# A helical minibinder against NusB

The starting design is a 78-residue minibinder that lays its second helix across NusB, a transcription antitermination protein from Corynebacterium.

Target sequence: MPDHKRHGARYRARRRAVDILFEAETRDIDPVAIVEDRVELARNPNNAVAPVAQYTRDIISGAAERLDDLDDQIERFLDRDWELYRLPAVDRQILRVATWEILFNDEVDAAIAIANALEMATEYSGNQAPPYIHAMLDGIVQANSPDAPGDAVEESDQS

Starting binder sequence: NNEIIELIKKLIKEIKELIEELIDAFEEGPTKKEKRELEDIIIYMFNLKYYFRIQYERLVEKGSAEKKKKKKEKKKKR

Here is the predicted structure of the unmutated complex.
């Protein structure tokens, strides 16, 4: 049976970015290098490699450039008993993509970034993921909004 | 290769079911140390499941790209 849900090009681009970040971490390779390989392979149809959407390339370049910033923001909102690298790896990549969109992509509303992150978590992680990802991304949004009181207040994070 | 695709799909399903069984089997409060060890095993299994899902989707995409290539070649005929 074909898939009952259809996803737009931007969701698929986010999903491809999550996959590339997962592969990069698993293989300990620069995710930008993976994108460059895939772009070059896709130039020859005989290689049977799908083209890499520009938005996927934007996400990967942006996330790789700012990875420490992304991880720092995510770690601020982890439950005290958890560590970033103890999360399921796919959840970590979803958080990185969404956090990059929230903090560094002016073209995407935070609500859209969160909605896409929750859909990816529902589809590719376990039932436990959407609630804690939602809470963490909400915390990141609130802490970085124009009305935030700087560094004075951090939200308590619940998993 | 359809046979490999179907085996990977089955493997993903079996890993998911085993994760659910592990969570259910240890619902009654293990010690804090045992709970942490179980959580680490479950996380490892989530990572395996996702890895196999990536491989499955790559194989399916390869088949779809080949179909699109054949359609493009047909459209170039006039």
């Amino acid at each position: 049976m074909p898939d009952h849900k259809r996803h737009g090009a931007r969701y698929r681009a986010r999903r491809r970015a999550v996959d590339i970040l997962f592969e990069a971490e698993t293989r300990d390779i620069d995710p930008v290098a993976i994108v460059e390989d895939r772009v070059e392979l896709a130039r020859n149809p005989n290689n049977a490699v799908a083209p890499v959407a520009q938005y996927t390339r934007d996400i990967i370049s942006g996330a790789a450039e700012r990875l420490d910033d992304l991880d720092d923001q995510i770690e601020r909102f982890l439950d005290r008993d958890w560590e970033l690298y103890r999360l399921p790896a796919v959840d970590r990549q979803i958080l990185r993509v969404a956090t990059w969109e929230i903090l560094f992509n002016d073209e995407v509303d935070a609500a859209i970034a969160i909605a896409n992150a929750l859909e990816m978590a529902t589809e590719y992680s376990g039932n436990q993921a959407p609630p804690y990802i939602h809470a963490m991304l909400d915390g990141i949004v609130q802490a970085n909004s124009p009305d935030a009181p700087g560094d004075a207040v951090e939200e308590s994070d619940q998993s | 290769n359809n046979e490999i695709i179907e085996l990977i799909k089955k493997l993903i399903k079996e890993i998911k079911e085993l994760i659910e069984e592990l969570i259910d089997a240890f619902e009654e409060g293990p010690t804090k140390k045992e709970k942490r060890e179980l959580e680490d095993i479950i996380i490892y299994m989530f990572n395996l499941k996702y890895y196999f899902r990536i491989q499955y989707e790559r194989l399916v995409e390869k088949g779809s790209a080949e179909k699109k290539k054949k359609k493009k070649e047909k459209k170039k005929k006039r």

All structures and binding changes described here are computed, and none is confirmed by measurement.

Early in that helix, binder Glu39 and Asp40 form salt bridges with target Arg86. In the middle, binder Ile43 rests on target Pro88, Asn47 hydrogen-bonds to the backbone of target Ala89, and Tyr50 lies against target Phe22, Val90 and Tyr124 while bonding to Asp19. Farther along, binder Glu57 and Arg58 pair with target Arg15 and Glu23, respectively.

## 1. I54V and E57W

The predicted outcome of I54V with E57W is a loss of binding. Valine shortens a side chain that covers target Asp19 and Phe22, while tryptophan replaces the salt bridge to target Arg15 with a bulky ring. The mutant has no reliable placement, and either swap could be responsible.

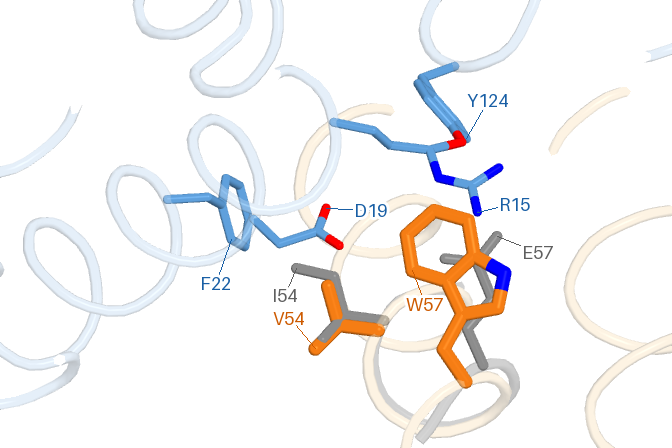
I54V and E57W near target Arg15, Asp19, Phe22 and Tyr124, with old side chains gray, new ones orange and target residues blue. Here and below, any dashes link polar atoms that lie close in one sampled model; the text counts only contacts that most of the models share.

## 2. F46S and R53E

In the F46S, R53E mutant, modelled binding is weaker than in the starting design. Serine gives up the ring that lies on target Gly126. Glutamate reverses a positive charge beside target Arg15, which might ease repulsion, but it also replaces a side chain resting on target Tyr124. The docking is too uncertain to show new contacts.

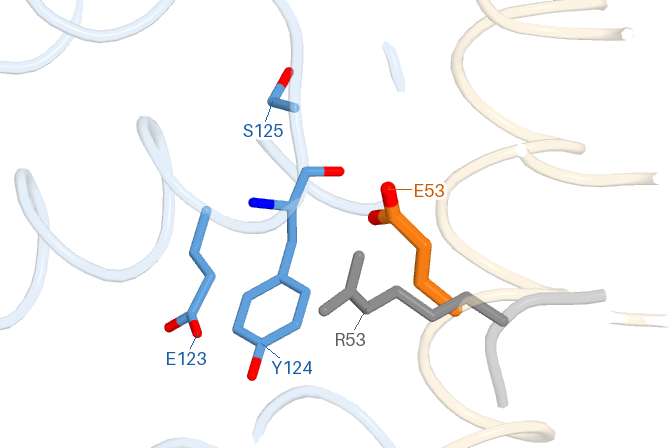
R53E near target Glu123, Tyr124 and Ser125, with the mutant superposed on the earlier pose.

## 3. E39R and Y51L

Following E39R and Y51L, the complex is predicted to be less stable. Arginine puts a like charge where glutamate pairs with target Arg86, and leucine removes a ring touching target Phe22. Repulsion is a plausible cause, though no dependable pose emerges and the swaps are not tested separately.

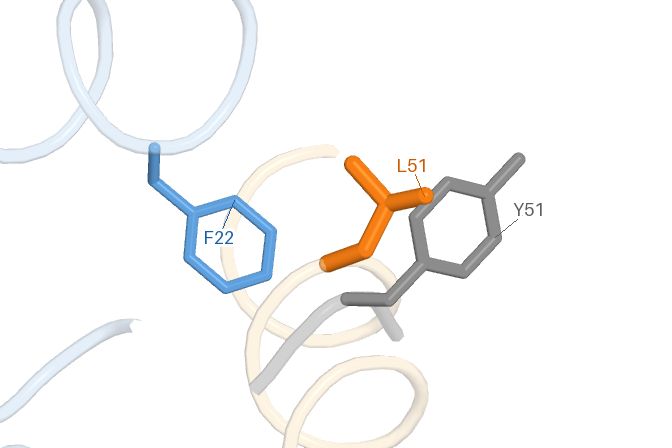
Y51L beside target Phe22.

## 4. I23E

The computed effect of I23E on binding is favorable. Neither residue at this position in the binder's first helix holds a steady contact, so the benefit may be indirect: binder Ile43 now also reaches target Trp82 and Arg86. This mutant becomes the best design so far.

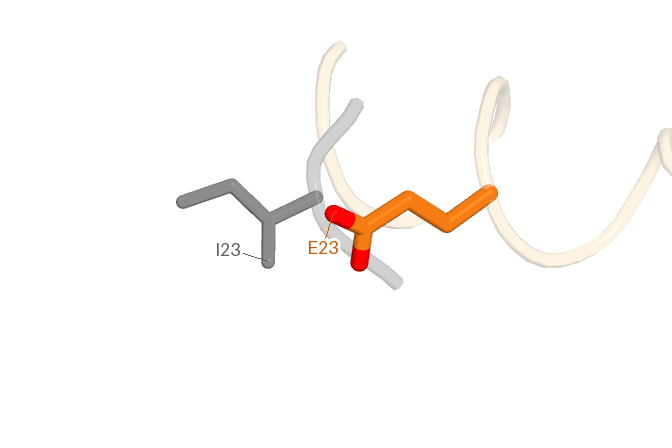
I23E, with the earlier binder superposed on the mutant's pose and no target residue near enough to draw.

## 5. Y50F

With Y50F introduced, predicted affinity holds steady. Phenylalanine loses the hydrogen bond to target Asp19 but still covers Phe22, Val90 and Tyr124, while binder Ile43 slips off target Arg86. The packing apparently matters more than the hydroxyl. The swap is not kept.

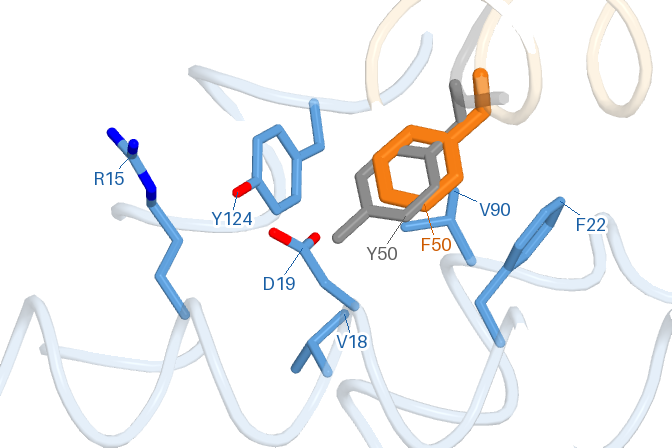
Y50F among target Asp19, Phe22, Val90 and Tyr124.

## 6. F46I and Y50H

The predicted outcome of F46I with Y50H is a large gain in binding. Binder Ile46 keeps contact with target Ser125 and trades Gly126 for Pro88, while His50 preserves all of tyrosine's contacts. Binder Glu23 now touches target Gly126 and hydrogen-bonds to Asn127, including its backbone, though binder Tyr51 loses its packing against target Phe22.

The smaller side chains may let the first helix settle against this target loop. Neither swap can be credited alone, and both are carried forward.

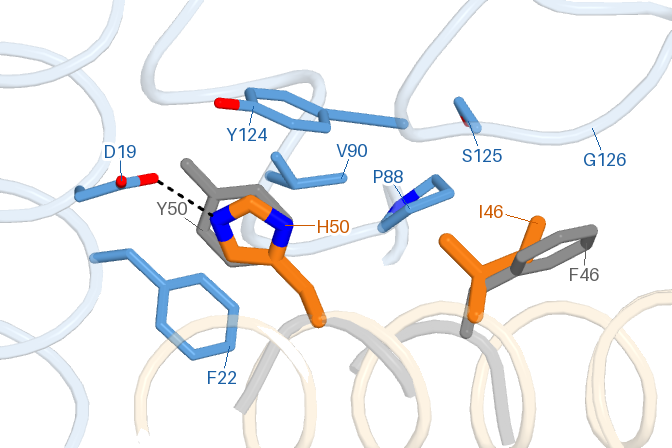
F46I and Y50H near target Asp19, Phe22, Pro88, Tyr124 and Ser125.

## 7. E20Q and K49R

In the E20Q, K49R mutant, modelled binding is about as strong as in the best design so far. Binder Gln20 only grazes target Asn127. Arginine moves position 49's hydrogen bond from the backbone of target Tyr124 to that of Glu123, probably an even exchange. A new bond from binder Lys16 to the target Ser125 backbone brings no evident benefit, and the mutant is set aside.

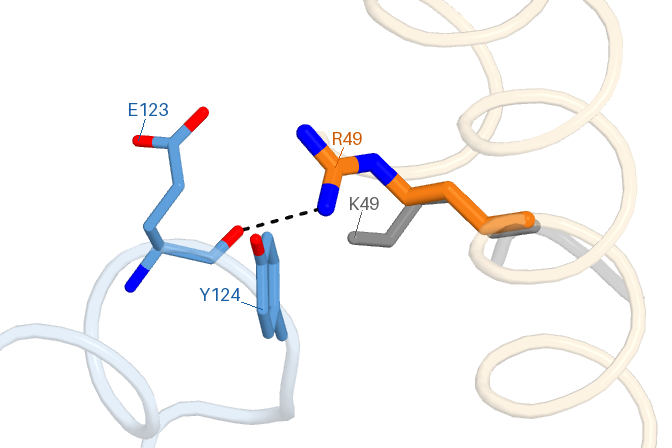
K49R beside target Glu123 and Tyr124.

## 8. I43A and A65E

Following I43A and A65E, the complex is predicted to be about equally stable. Binder Ala43 keeps target Pro88 but cannot reach Trp82 or Arg86, and Glu65 touches target Ala48 as alanine does. Neighbors may compensate, since binder Glu39 gains contact with target Trp82, and Asn47 with target Phe22 and Pro88. Neither swap is kept.

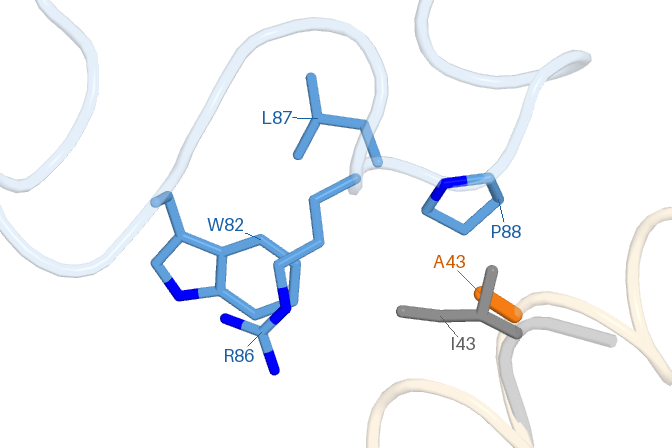
I43A near target Trp82, Arg86 and Pro88.

## 9. R53M and K69L

The computed effect of R53M with K69L is favorable. Binder Met53 still lies on target Tyr124, shedding both the repulsion from Arg15 and a salt bridge to Glu123. Leu69 rests against target Asn46, which lysine only brushes, while binder Lys62 leaves target Ala48. Uncharged packing may suit either site, and the pair joins the best design so far.

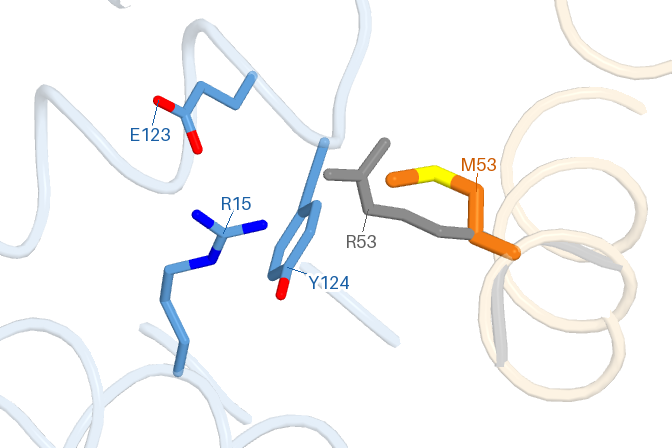
R53M among target Arg15, Glu123 and Tyr124.

## 10. F26V and T31S

With F26V and T31S introduced, predicted affinity rises. Binder position 26 is in the first helix and 31 in the following loop, and neither touches the target steadily before or after. Binder Glu61 even loses contact with target Ala50, so the contacts do not explain the gain. Both swaps are carried forward.

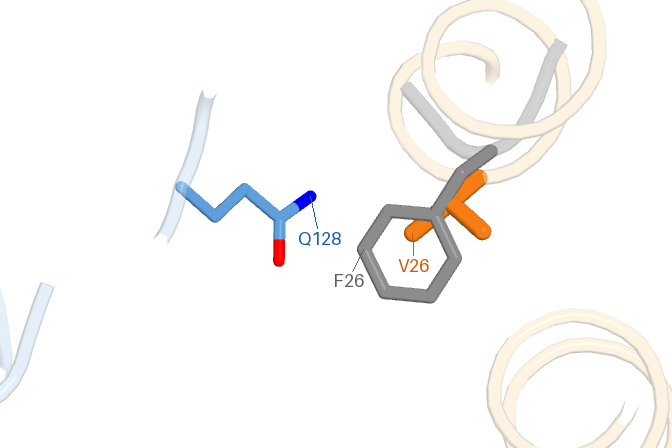
F26V near target Gln128.

## 11. V26E

The predicted outcome of V26E is no real change in binding. The glutamate just reaches target Gln128, and binder Glu61 regains target Ala50 and bonds to its backbone. Position 26 seems peripheral enough to accept either a small nonpolar residue or an acid. Valine stays.

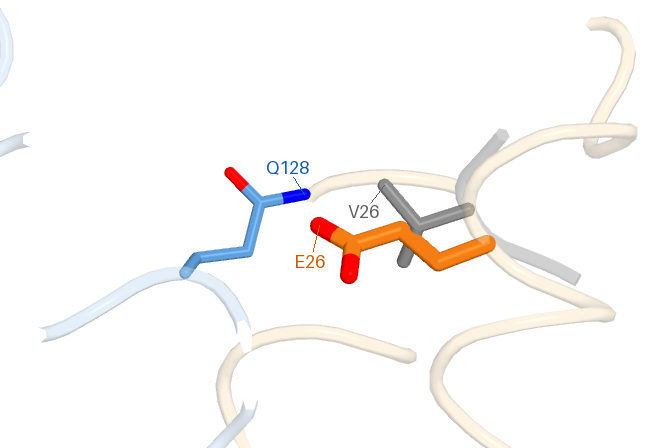
V26E near target Gln128.

## 12. I43L and N47Q

In the I43L, N47Q mutant, modelled binding is far weaker than in the best design so far, and the docking becomes unreliable. Leucine reshapes the side chain lying on target Trp82, Arg86 and Pro88, while glutamine lengthens the one bonded to the target Ala89 backbone. Since alanine is tolerated at binder position 43, suspicion falls on glutamine's extra reach, although leucine may also fit poorly.

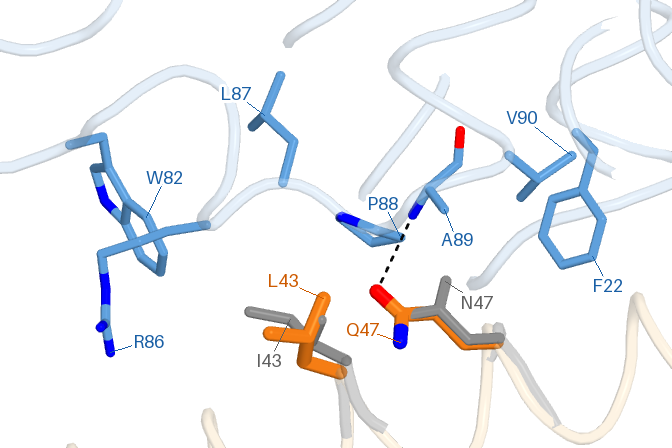
I43L and N47Q near target Trp82, Arg86, Pro88 and Ala89.

## 13. R36L and Y51F

Following R36L and Y51F, the complex is predicted to be about as stable as before. Leucine removes a like charge beside target Arg86 but also most of the contact with it, changes that may cancel. Binder Phe51, like tyrosine, only skims target Phe22. The mutant is not adopted.

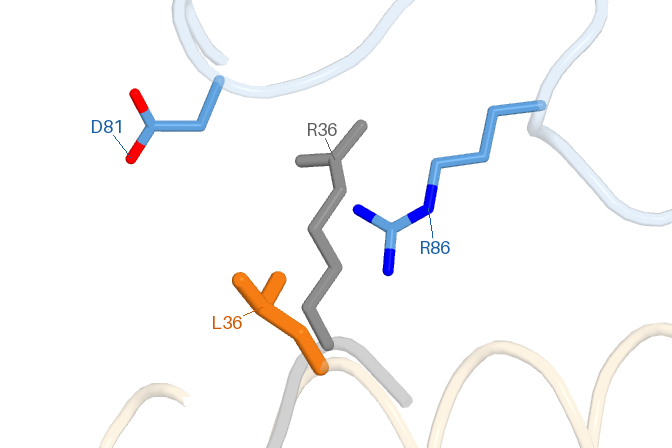
R36L near target Asp81 and Arg86.

## 14. H50M and Y51F

The computed effect of H50M with Y51F is neutral. Binder Met50 covers target Asp19, Phe22, Val90 and Tyr124 without a hydrogen bond, and Phe51 remains marginal. Binder Lys49 loses its bond to the target Tyr124 backbone. Filling the site at position 50 again appears to count for more than bonding to Asp19. Neither swap is kept.

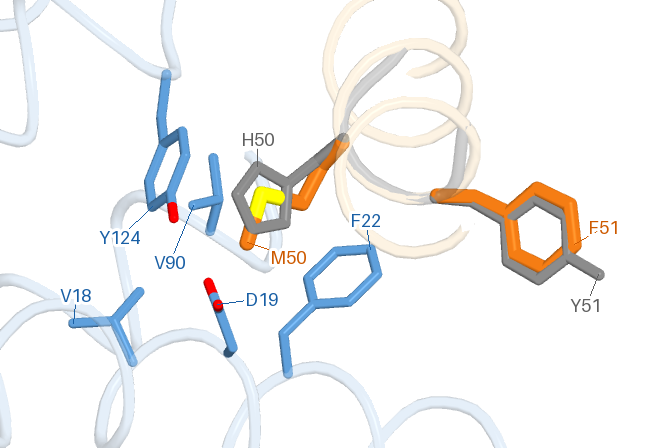
H50M and Y51F near target Asp19, Phe22, Val90 and Tyr124.

## 15. E20L and E23F

With E20L and E23F introduced, predicted affinity falls. The binder docks differently, with Leu20 on target Tyr124 and Ser125, and Phe23 on target Phe22, Val90 and Tyr124, the patch previously covered by binder His50. Binder Glu23's hydrogen bonds to target Asn127 are gone. The added hydrophobic surface seems to encourage a competing, poorer arrangement.

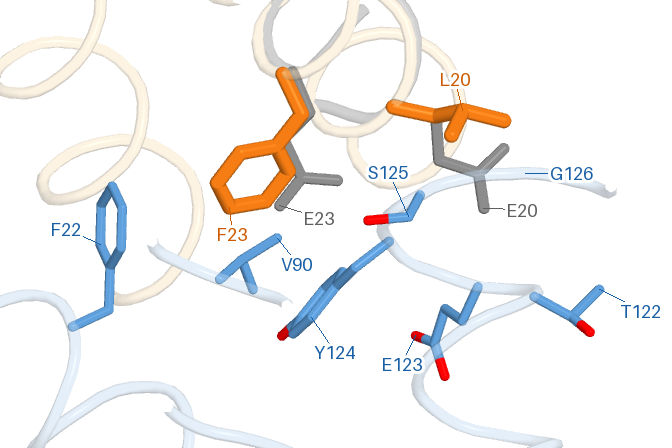
E20L and E23F near target Phe22, Val90, Tyr124 and Ser125, with the earlier binder superposed on the mutant's pose.

## 16. R36E and D40S

The predicted outcome of R36E with D40S is a loss of binding. Binder Glu36 might be expected to attract target Arg86, but neither it nor Ser40 makes a lasting contact. Because R36L is tolerated, losing binder Asp40's salt bridge to that arginine is the likelier cause.

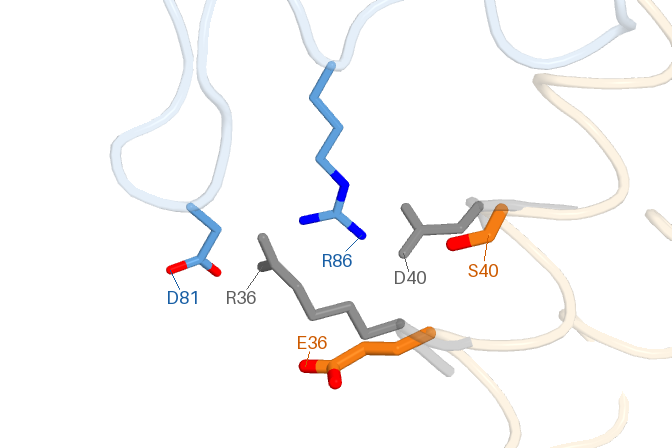
R36E and D40S near target Asp81 and Arg86.

## 17. K49R and E61Y

In the K49R, E61Y mutant, modelled binding is stronger than in the best design so far. Binder Tyr61 spreads over target Ala48, Val49 and Ala50, where glutamate has no steady hold. Arg49 again bonds to the target Glu123 backbone, and binder Glu23 loses one bond to target Asn127.

K49R brings no gain when paired with E20Q, so the ring on this nonpolar loop probably supplies the benefit. Both swaps are carried forward.

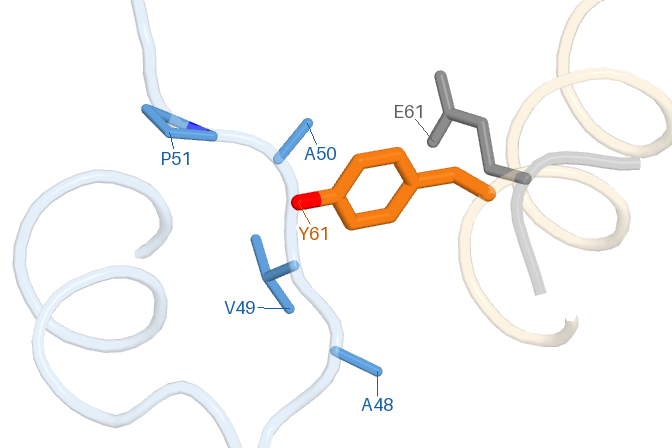
E61Y beside target Ala48, Val49, Ala50 and Pro51.

## 18. I46V

Following I46V, the complex is predicted to be about equally stable. Valine keeps the contacts with target Pro88 and Ser125, so isoleucine's extra carbon appears dispensable. Binder Glu23 adds a bond to the target Gln128 backbone without clear effect. Isoleucine stays.

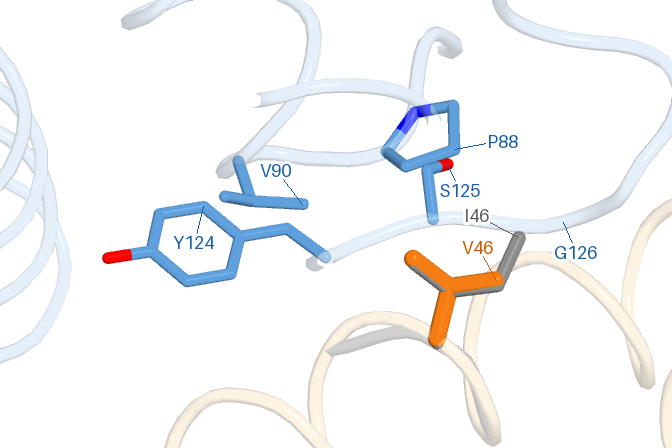
I46V near target Pro88, Tyr124 and Ser125.

## 19. E23F and E39M

The computed effect of E23F with E39M is unfavorable. Binder Phe23 touches only target Gln128, giving up Gly126 and the bond to the Asn127 backbone. Met39 exchanges the salt bridge with target Arg86 for contact with Trp82, and binder Arg49 loses its bond to target Glu123. The new packing apparently fails to repay these polar losses, and the mutant is dropped.

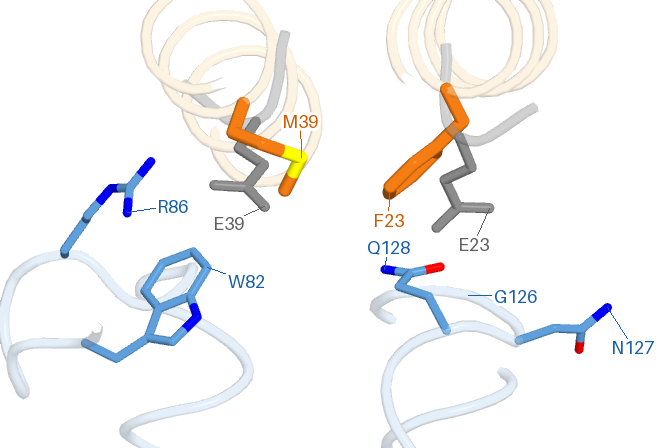
E23F and E39M near target Trp82, Arg86, Asn127 and Gln128.

## The resulting design

The best design overall is mutant 17, which carries I23E, F26V, T31S, F46I, K49R, Y50H, R53M, E61Y and K69L. It is predicted to bind far better than the starting design, with a confidently modelled interface.

Final binder sequence: NNEIIELIKKLIKEIKELIEELEDAVEEGPSKKEKRELEDIIIYMINLRHYFMIQYERLVYKGSAEKKLKKKEKKKKR

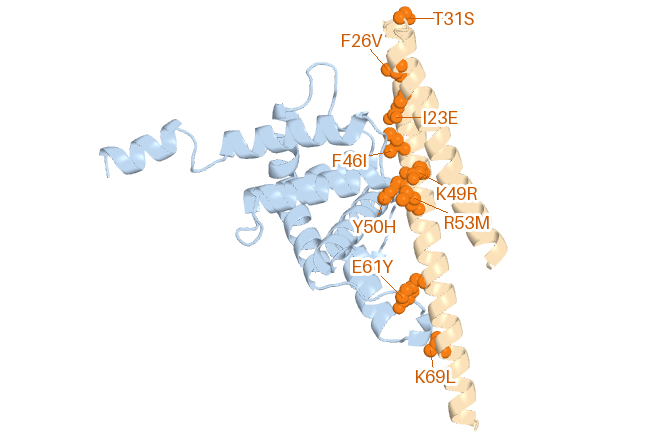
The final complex, with the target pale blue, the binder pale orange and side chains that differ from the start as orange spheres.

## What NusB wants from a binder

At the center, the predictions favor a side chain at binder position 50 that covers target Phe22, Val90 and Tyr124. Histidine serves, and its hydrogen bond appears optional. Around it they favor isoleucine or valine at 46 against target Pro88, methionine at 53 on target Tyr124, and asparagine at 47 for the target Ala89 backbone.

At the edges, they favor acids at binder positions 39 and 40 facing target Arg86, glutamate at 23 for the target loop around Asn127, and tyrosine at 61 over target Ala48 to Ala50. Leucine at 69 may add packing against target Asn46.

The predictions argue against removing those acids, making binder positions 20 and 23 hydrophobic together, or combining leucine at 43 with glutamine at 47. They also favor leaving binder Ile54 and Glu57 in place. Most of these preferences come from paired swaps, so the share of each residue remains an inference.